The target is a glycosyl transferase family 28 C-terminal domain-containing protein from unclassified Bacteroidota, and the sequence shown may be a single domain of it. The site is a mostly helical surface where tyrosines and aliphatic side chains lie among acidic residues.

Target sequence: MDIYRNVAVISGLEPHRTILQERLLKLFARKAEKSLIVEGKPADTVRHRQIYGVDVVSHLDDTDLAFVLQNADNIYCRSGYSTLMDLYALGINRATLIPTPGQTEQEYLAEYFANKGFEVMKQWEV

Starting minibinder, 67 residues: GELTEEEQQRRFEEILAGFPEEFQEKVREGERAFRRFVDPGDSEKKRAFLRELSEILEFVRRKEAER

Structure prediction before any mutation:
């Protein structure tokens, strides 16, 4: 598994999953450093492709996910319980949290972790 | 005093029970997520996690009450 300076871990339902992925793809495509987007689309096999120099994978197993997150400089993800607990368990104390529009619990979780030093962006600001 | 792991679990369960069932399931998904990466024998890390989760739930409860 390669090391990526910028990592996005996307989750949640459509259409917001795709909207966020497209915004992050554009953001990452402008960066010189190696970037990875994890789509949050589990399947029988991992699908990998490269779009404008950005690696895009359907999903990662626990070992690969832990590796990419622990070696990233910049992490972007939703502020859902599952993702935040993964970060907590891995000892990761910095990320940019992007709550799903209209999901109140994700907005509250983002606010909680902003008080702990996490950054928060609204989806339309990505 | 610090609460034991068992006492922290009980407190977490009591707080969680006050939320709607669909919200409880989301919190349980987070609990399962934590367990993917933490050694089952690491009692200290589990206690800290349960305390943090209880603090998060209390924060969410307060935000809901202010709405």
């Amino acid at each position: 598994m390669d090391i990526y300076r910028n990592v996005a871990v996307i989750s949640g339902l459509e259409p917001h999953r795709t909207i966020l992925q497209e915004r992050l793809l554009k953001l990452f495509a402008r960066k010189a450093e190696k970037s990875l987007i994890v789509e949050g689309k589990p399947a029988d096999t991992v699908r990998h492709r490269q779009i404008y120099g950005v690696d895009v994978v359907s999903h990662l197993d626990d070992t690969d996910l832990a590796f990419v997150l622990q070696n990233a400089d910049n992490i972007y993800c939703r502020s859902g319980y599952s993702t935040l607990m993964d970060l907590y368990a891995l000892g990761i104390n910095r990320a940019t949290l992007i709550p799903t529009p209209g999901q109140t619990e994700q907005e509250y979780l983002a606010e909680y972790f902003a008080n702990k030093g996490f950054e928060v962006m609204k989806q339309w600001e990505v | 005093g610090e609460l034991t792991e068992e006492e922290q679990q009980r407190r977490f369960e009591e707080i969680l029970a006050g939320f709607p069932e669909e919200f409880q399931e989301k919190v349980r998904e987070g609990e399962r997520a934590f367990r993917r990466f933490v050694d089952p024998g690491d009692s200290e890390k589990k206690r800290a996690f349960l305390r943090e989760l209880s603090e998060i739930l209390e924060f969410v409860r307060r935000k809901e009450a202010e709405r």

The binder meets the site with its second and third helices. Helix 2 runs from target Y81 and E105 to a patch formed by target D62, A66, D86, A89 and L90. Helix 3 crosses target M85 and Y88, then follows target Y112, E111 and Y108. All structures and outcomes here are computed, by modelling each complex and assessing its interface, and none is measured. Each trial alters the incumbent, the best design so far, and its swaps carry forward only if they improve on it.

Trial 1 is F37Y/K63F. Binder F37, on helix 2, rests against target D62, A66, D86, A89 and L90, while binder K63, on helix 3, lies against target Y108 and forms a salt bridge with E111. Predicted affinity falls. Y37 keeps the old contacts and adds a hydrogen bond to the backbone of target D62, but F63 touches only Y108. Losing the ion pair may outweigh the new bond, though this trial cannot separate the swaps.

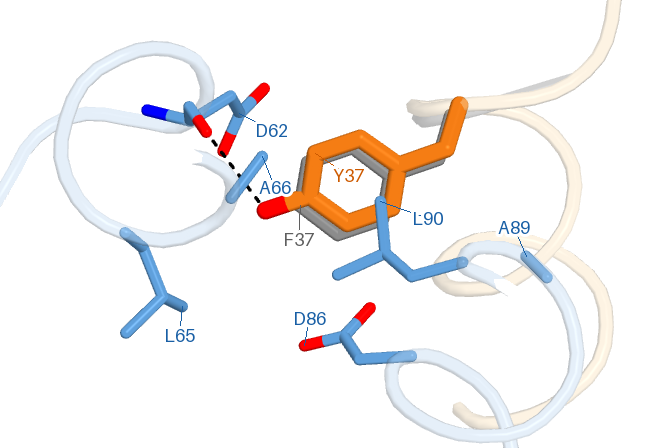
F37Y, with the old side chain in gray, the new in orange, and target D62, L65, A66, D86, A89 and L90 in blue. Dashes in these pictures mark polar contacts in a single prediction; the discussion ignores those that don't recur across predictions.

Trial 2, A33K/R67S, replaces a helix 2 alanine that touches target S82 and a terminal arginine that grazes target T104 and Y108. The pair underperforms in silico. K33 forms a salt bridge with target D86, while binder R36 loses its own bridge to that aspartate and binder F37 loses target A66. The new ion pair appears merely to displace an existing one.

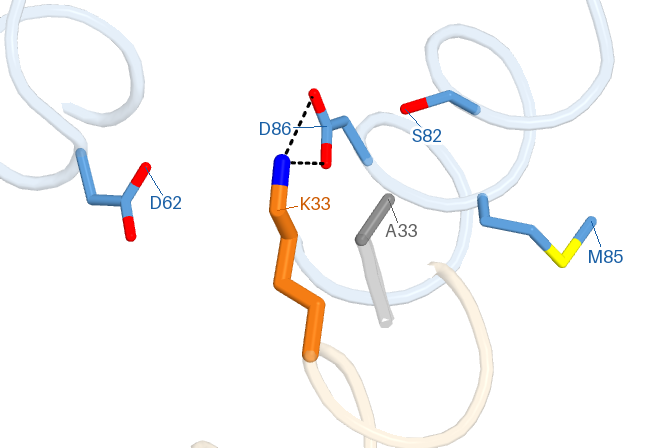
A33K beside target D62, S82, M85 and D86.

In trial 3, F37L puts a branched aliphatic chain in place of the ring that spans the patch from target D62 to L90. Predicted affinity falls. Leucine retains most of the patch but misses A66, and the links from binder A33 to target S82 and binder R36 to target D86 disappear. The ring probably provides reach and helps seat its neighbours.

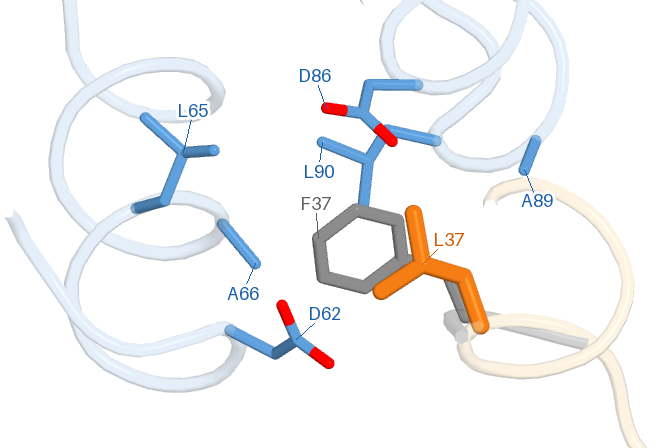
F37L against target D62, A66, D86, A89 and L90.

Trial 4, A33T, enlarges the small binder side chain next to target S82. It underperforms the incumbent in silico. T33 only brushes target D86, and binder F37 loses contact with target A66. A β-branched residue may fit poorly where the helices approach, and threonine also favors helices less than alanine does.

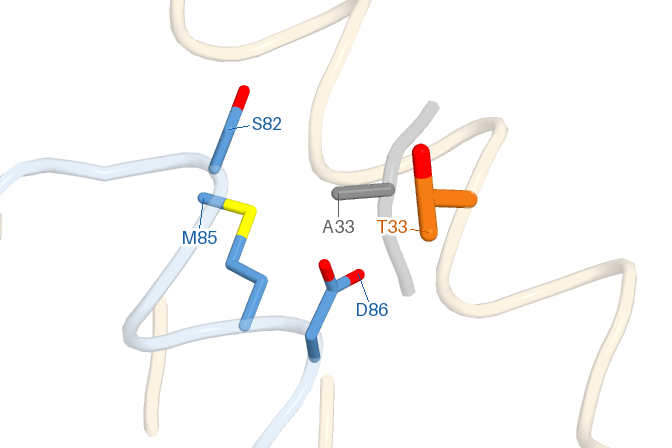
A33T near target S82, M85 and D86.

Trial 5 is K45D, on helix 3, where the lysine donates a hydrogen bond to the backbone of target A89. Predicted affinity falls sharply. D45 finds no lasting partner, and the bond from the backbone of binder A48 to target Y88 also goes. Aspartate is short and cannot donate to a carbonyl, and its negative charge is probably unwelcome near this acidic surface.

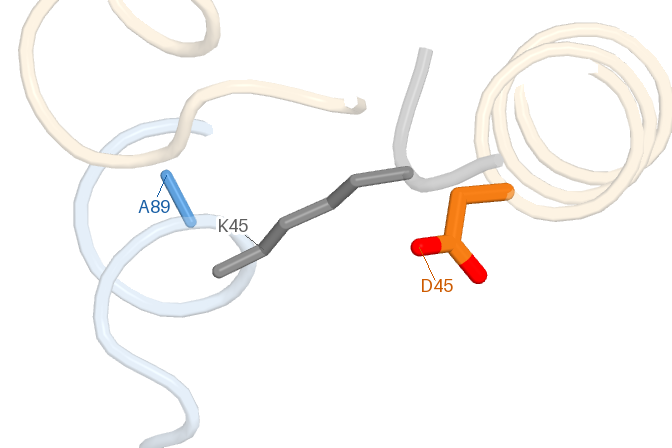
K45D with target A89.

Trial 6, F59Y/E64A, alters the far end of helix 3. Binder F59 lies against target Y108, E111 and Y112, and binder E64 also leans on Y108. In silico, the variant underperforms. Y59 keeps its partners and adds a hydrogen bond to E111, but A64 hardly reaches Y108, binder K63 no longer nestles against E111, and binder A48 loses its bond to target Y88. The added bond seems too little to repay these losses, although neither swap is isolated.

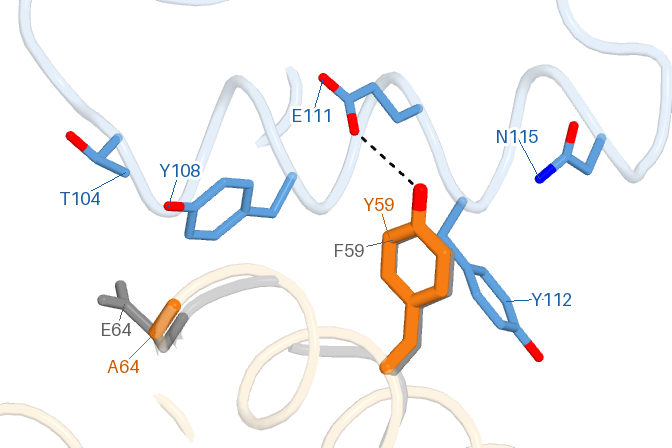
F59Y/E64A among target T104, Y108, E111, Y112 and N115.

In trial 7, R67Y changes the binder's terminal residue, which has only glancing contact with target T104 and Y108. The result is a fall in predicted affinity. Y67 settles against Y108 and nothing is lost elsewhere, so the contacts do not explain the outcome.

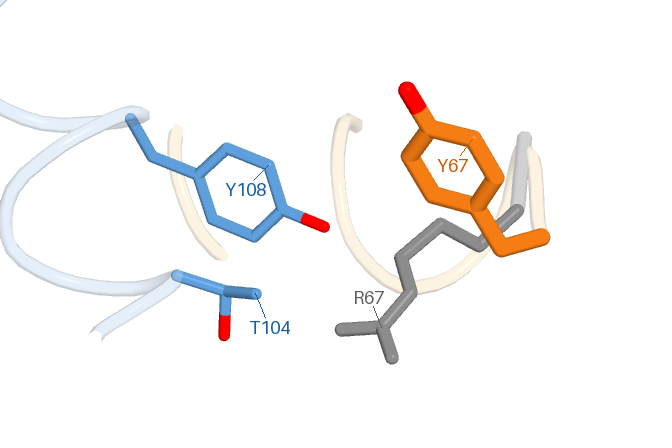
R67Y beside target T104 and Y108.

Trial 8, F49Y/F59I, changes two rings on helix 3: F49 covers target M85 and Y88, and F59 covers target Y108, E111 and Y112. Predicted affinity falls steeply. The binder can no longer be placed reliably on the target, so its new contacts are unknown. Disturbing both aromatic supports at once may leave the helix poorly anchored.

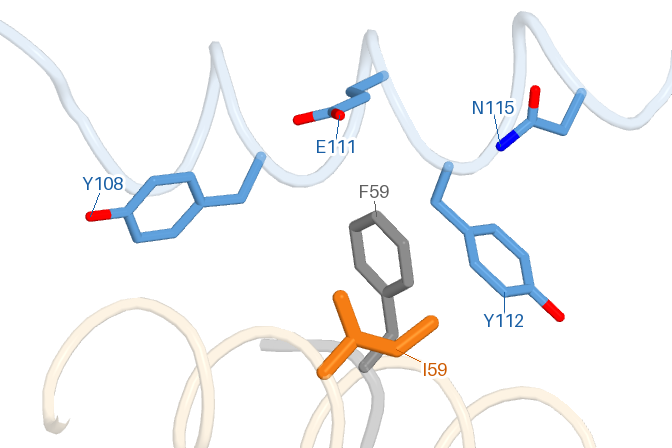
F59I with target Y108, E111, Y112 and N115.

Trial 9 makes F49Y alone, adding a hydroxyl to the ring on target M85 and Y88. It underperforms in silico, though less severely than the double swap. Y49 holds both partners, but binder F23 leaves target Y81, binder A33 leaves target S82, and binder E52 loses its salt bridge to target K116. New contacts from binder L53 and R67 do not compensate. Accommodating a polar group here may nudge the whole binder, and the comparison suggests that F59I contributes to the larger fall in trial 8.

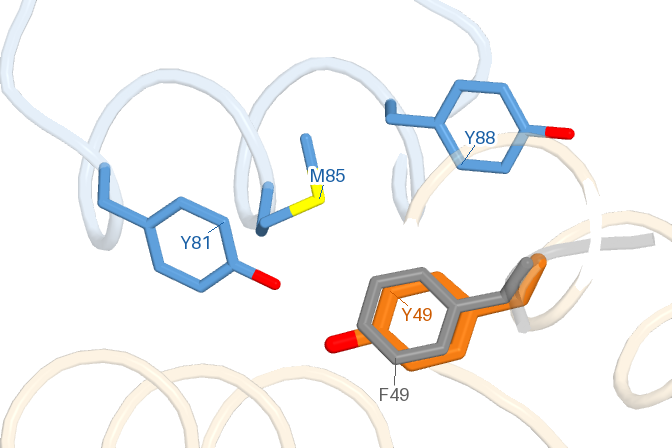
F49Y amid target Y81, M85 and Y88.

Trial 10 is F37V/A48V. Binder F37 fills the patch around target A66 and L90, and binder A48, on helix 3, bonds through its backbone to target Y88. Predicted affinity falls. V37 reaches only target A89, V48 scarcely meets Y88, and binder A33, R36 and V38 each lose an interaction. Valine looks too short for position 37, in keeping with the leucine result, though A48V may share the cost.

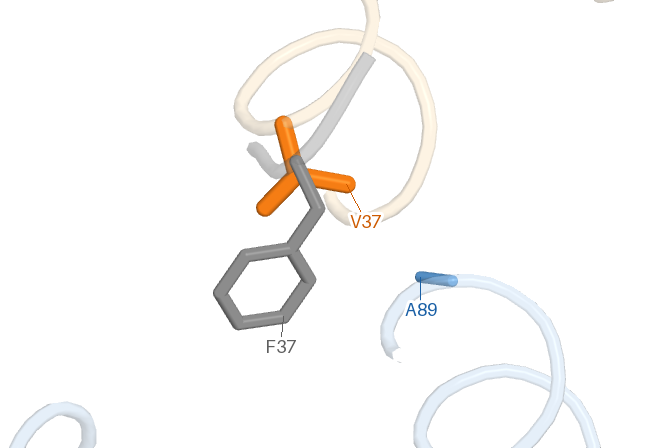
F37V near target A89, with the old binder laid onto the new pose.

Trial 11, E29K/R36L, lies on helix 2, where E29 skims target S82 and R36 forms salt bridges with target D62 and D86. This design underperforms in silico. Neither new side chain keeps hold of the target, and the binder shifts, bringing its F19 and P20 onto target Y81 and breaking the bridge from its K26 to target E105. The arginine plausibly fixes the register of the helix, but a role for E29K cannot be excluded.

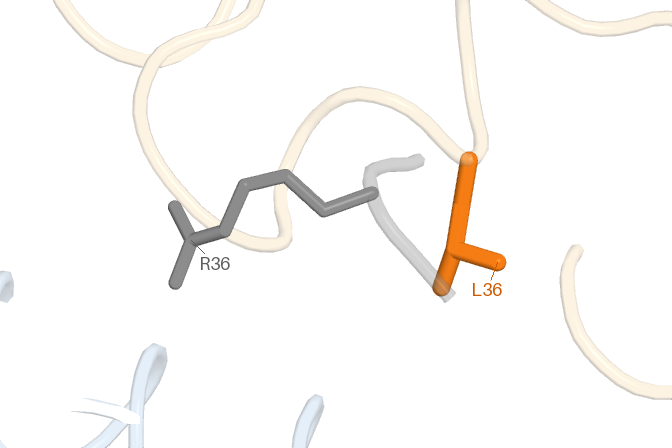
R36L, with the old binder laid onto the new pose and no target residue close enough to draw.

Trial 12, E29K/F59L, combines the same swap near target S82 with a change to the ring on target Y108, E111 and Y112. Predicted affinity falls. K29 remains marginal, L59 retains only Y112, and binder K63 loses its close fit against E111. Binder I56 gains target L109 and binder E64 gains a hydrogen bond to Y108, yet leucine's smaller footprint probably matters more.

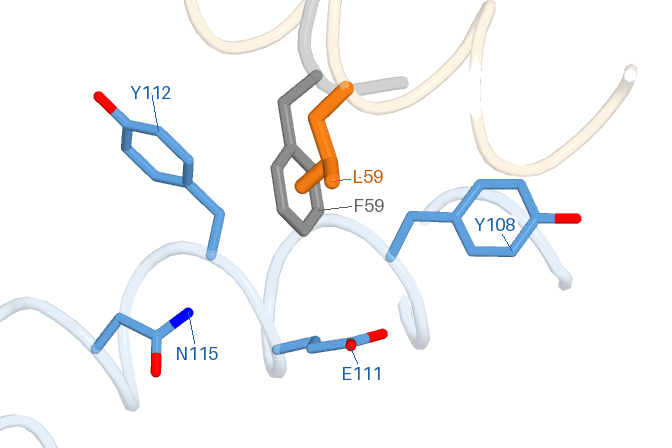
F59L facing target Y108, E111, Y112 and N115.

In trial 13, A48Y places a large ring on the binder residue whose backbone bonds to target Y88. The swap underperforms in silico. Y48 makes only faint contact with Y88, the backbone bond is gone, and binder F37 loses target A66. As with valine here, extra bulk seems to hinder the close approach of the backbone.

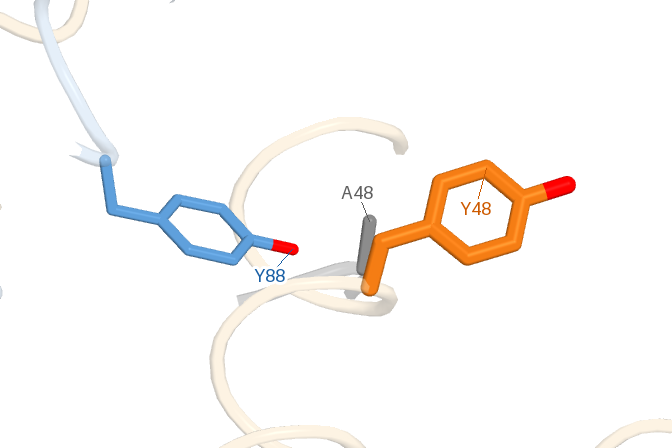
A48Y next to target Y88.

Trial 14 is Q9R, on binder helix 1, where the glutamine has no persistent contact with the target. Predicted affinity rises, and this variant replaces the starting design as the incumbent. R9 also stays clear of the target. Binder E64 gains a hydrogen bond to target Y108, but that bond appears in trials 1 and 12 too, so the contacts offer no firm explanation. An effect on helix stability or overall charge is possible.

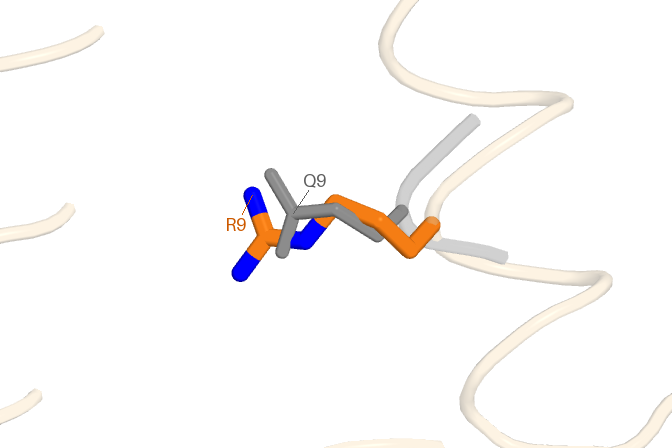
Q9R, with no target residue near enough to be shown.

Trial 15 adds F23Q/F37Y to the design carrying R9. In the starting complex, binder F23 on helix 2 lies against target Y81 and E105, and F37 occupies the patch beside target D62. The pair outperforms the incumbent in silico, and both swaps are kept. Q23 touches Y81 and hydrogen-bonds to it, while Y37 preserves the ring's contacts and bonds to the D62 backbone. Binder L57 also reaches Y81, although binder E55 and E64 lose hydrogen bonds to target Y112 and Y108. Adding polar bonds while retaining close packing probably helps. Since F37Y also belongs to the losing pair in trial 1, neither swap can take the credit alone.

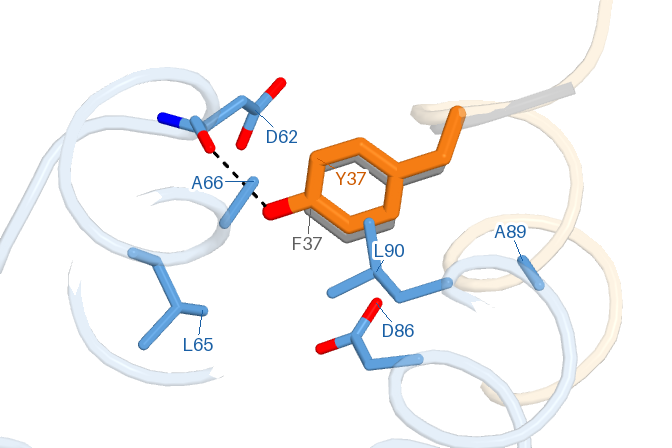
F37Y surrounded by target D62, L65, A66, D86, A89 and L90.

Trial 16, Y37W, enlarges the binder ring that now covers the patch and bonds to the backbone of target D62. Predicted affinity is essentially unchanged, and the incumbent keeps Y37. W37 covers the same residues and hydrogen-bonds to target D86 instead, while binder R36 loses its close fit against D62. One bond seems to be traded for another of similar worth.

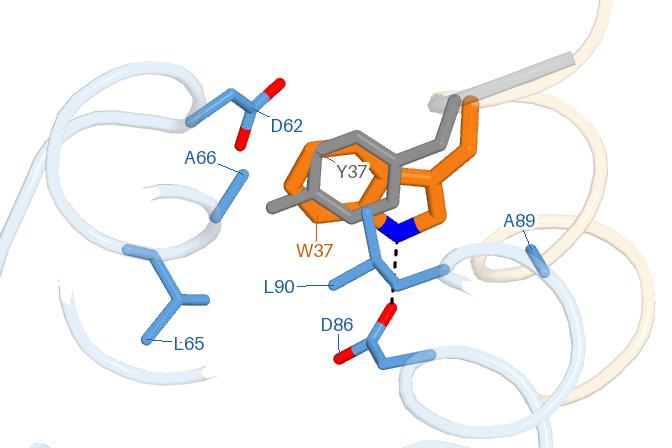
Y37W among target D62, L65, A66, D86, A89 and L90.

The best design overall is Q9R/F23Q/F37Y. Its interface is modelled with confidence, and it far outperforms the starting design in silico.

Final sequence: GELTEEEQRRRFEEILAGFPEEQQEKVREGERAFRRYVDPGDSEKKRAFLRELSEILEFVRRKEAER

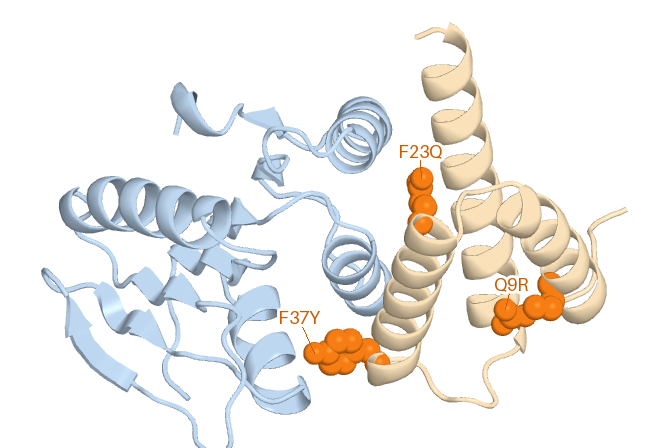
The final complex, with the target pale blue, the binder pale orange, and the side chains changed by Q9R/F23Q/F37Y as orange spheres.

For this target, the predictions favor aromatic anchors flanked by well-placed polar groups. Binder position 37 suits a large ring spanning the patch from target D62 to L90, with the hydrogen-bonding tyrosine and tryptophan about equal. Phenylalanine is preferred over tyrosine at 49, against target M85 and Y88, and appears best at 59, against target E111 and Y112, although the evidence there comes from paired swaps. Around these anchors, the favored binder keeps R36 for target D62 and D86, K63 for target E111, and lysine rather than an acid at 45. It also has glutamine at 23 facing target Y81 and, for unclear reasons, arginine at 9. The predictions argue against shrinking the anchors to aliphatic chains, enlarging the alanines at 33 and 48, or gaining a new contact at the expense of an established salt bridge.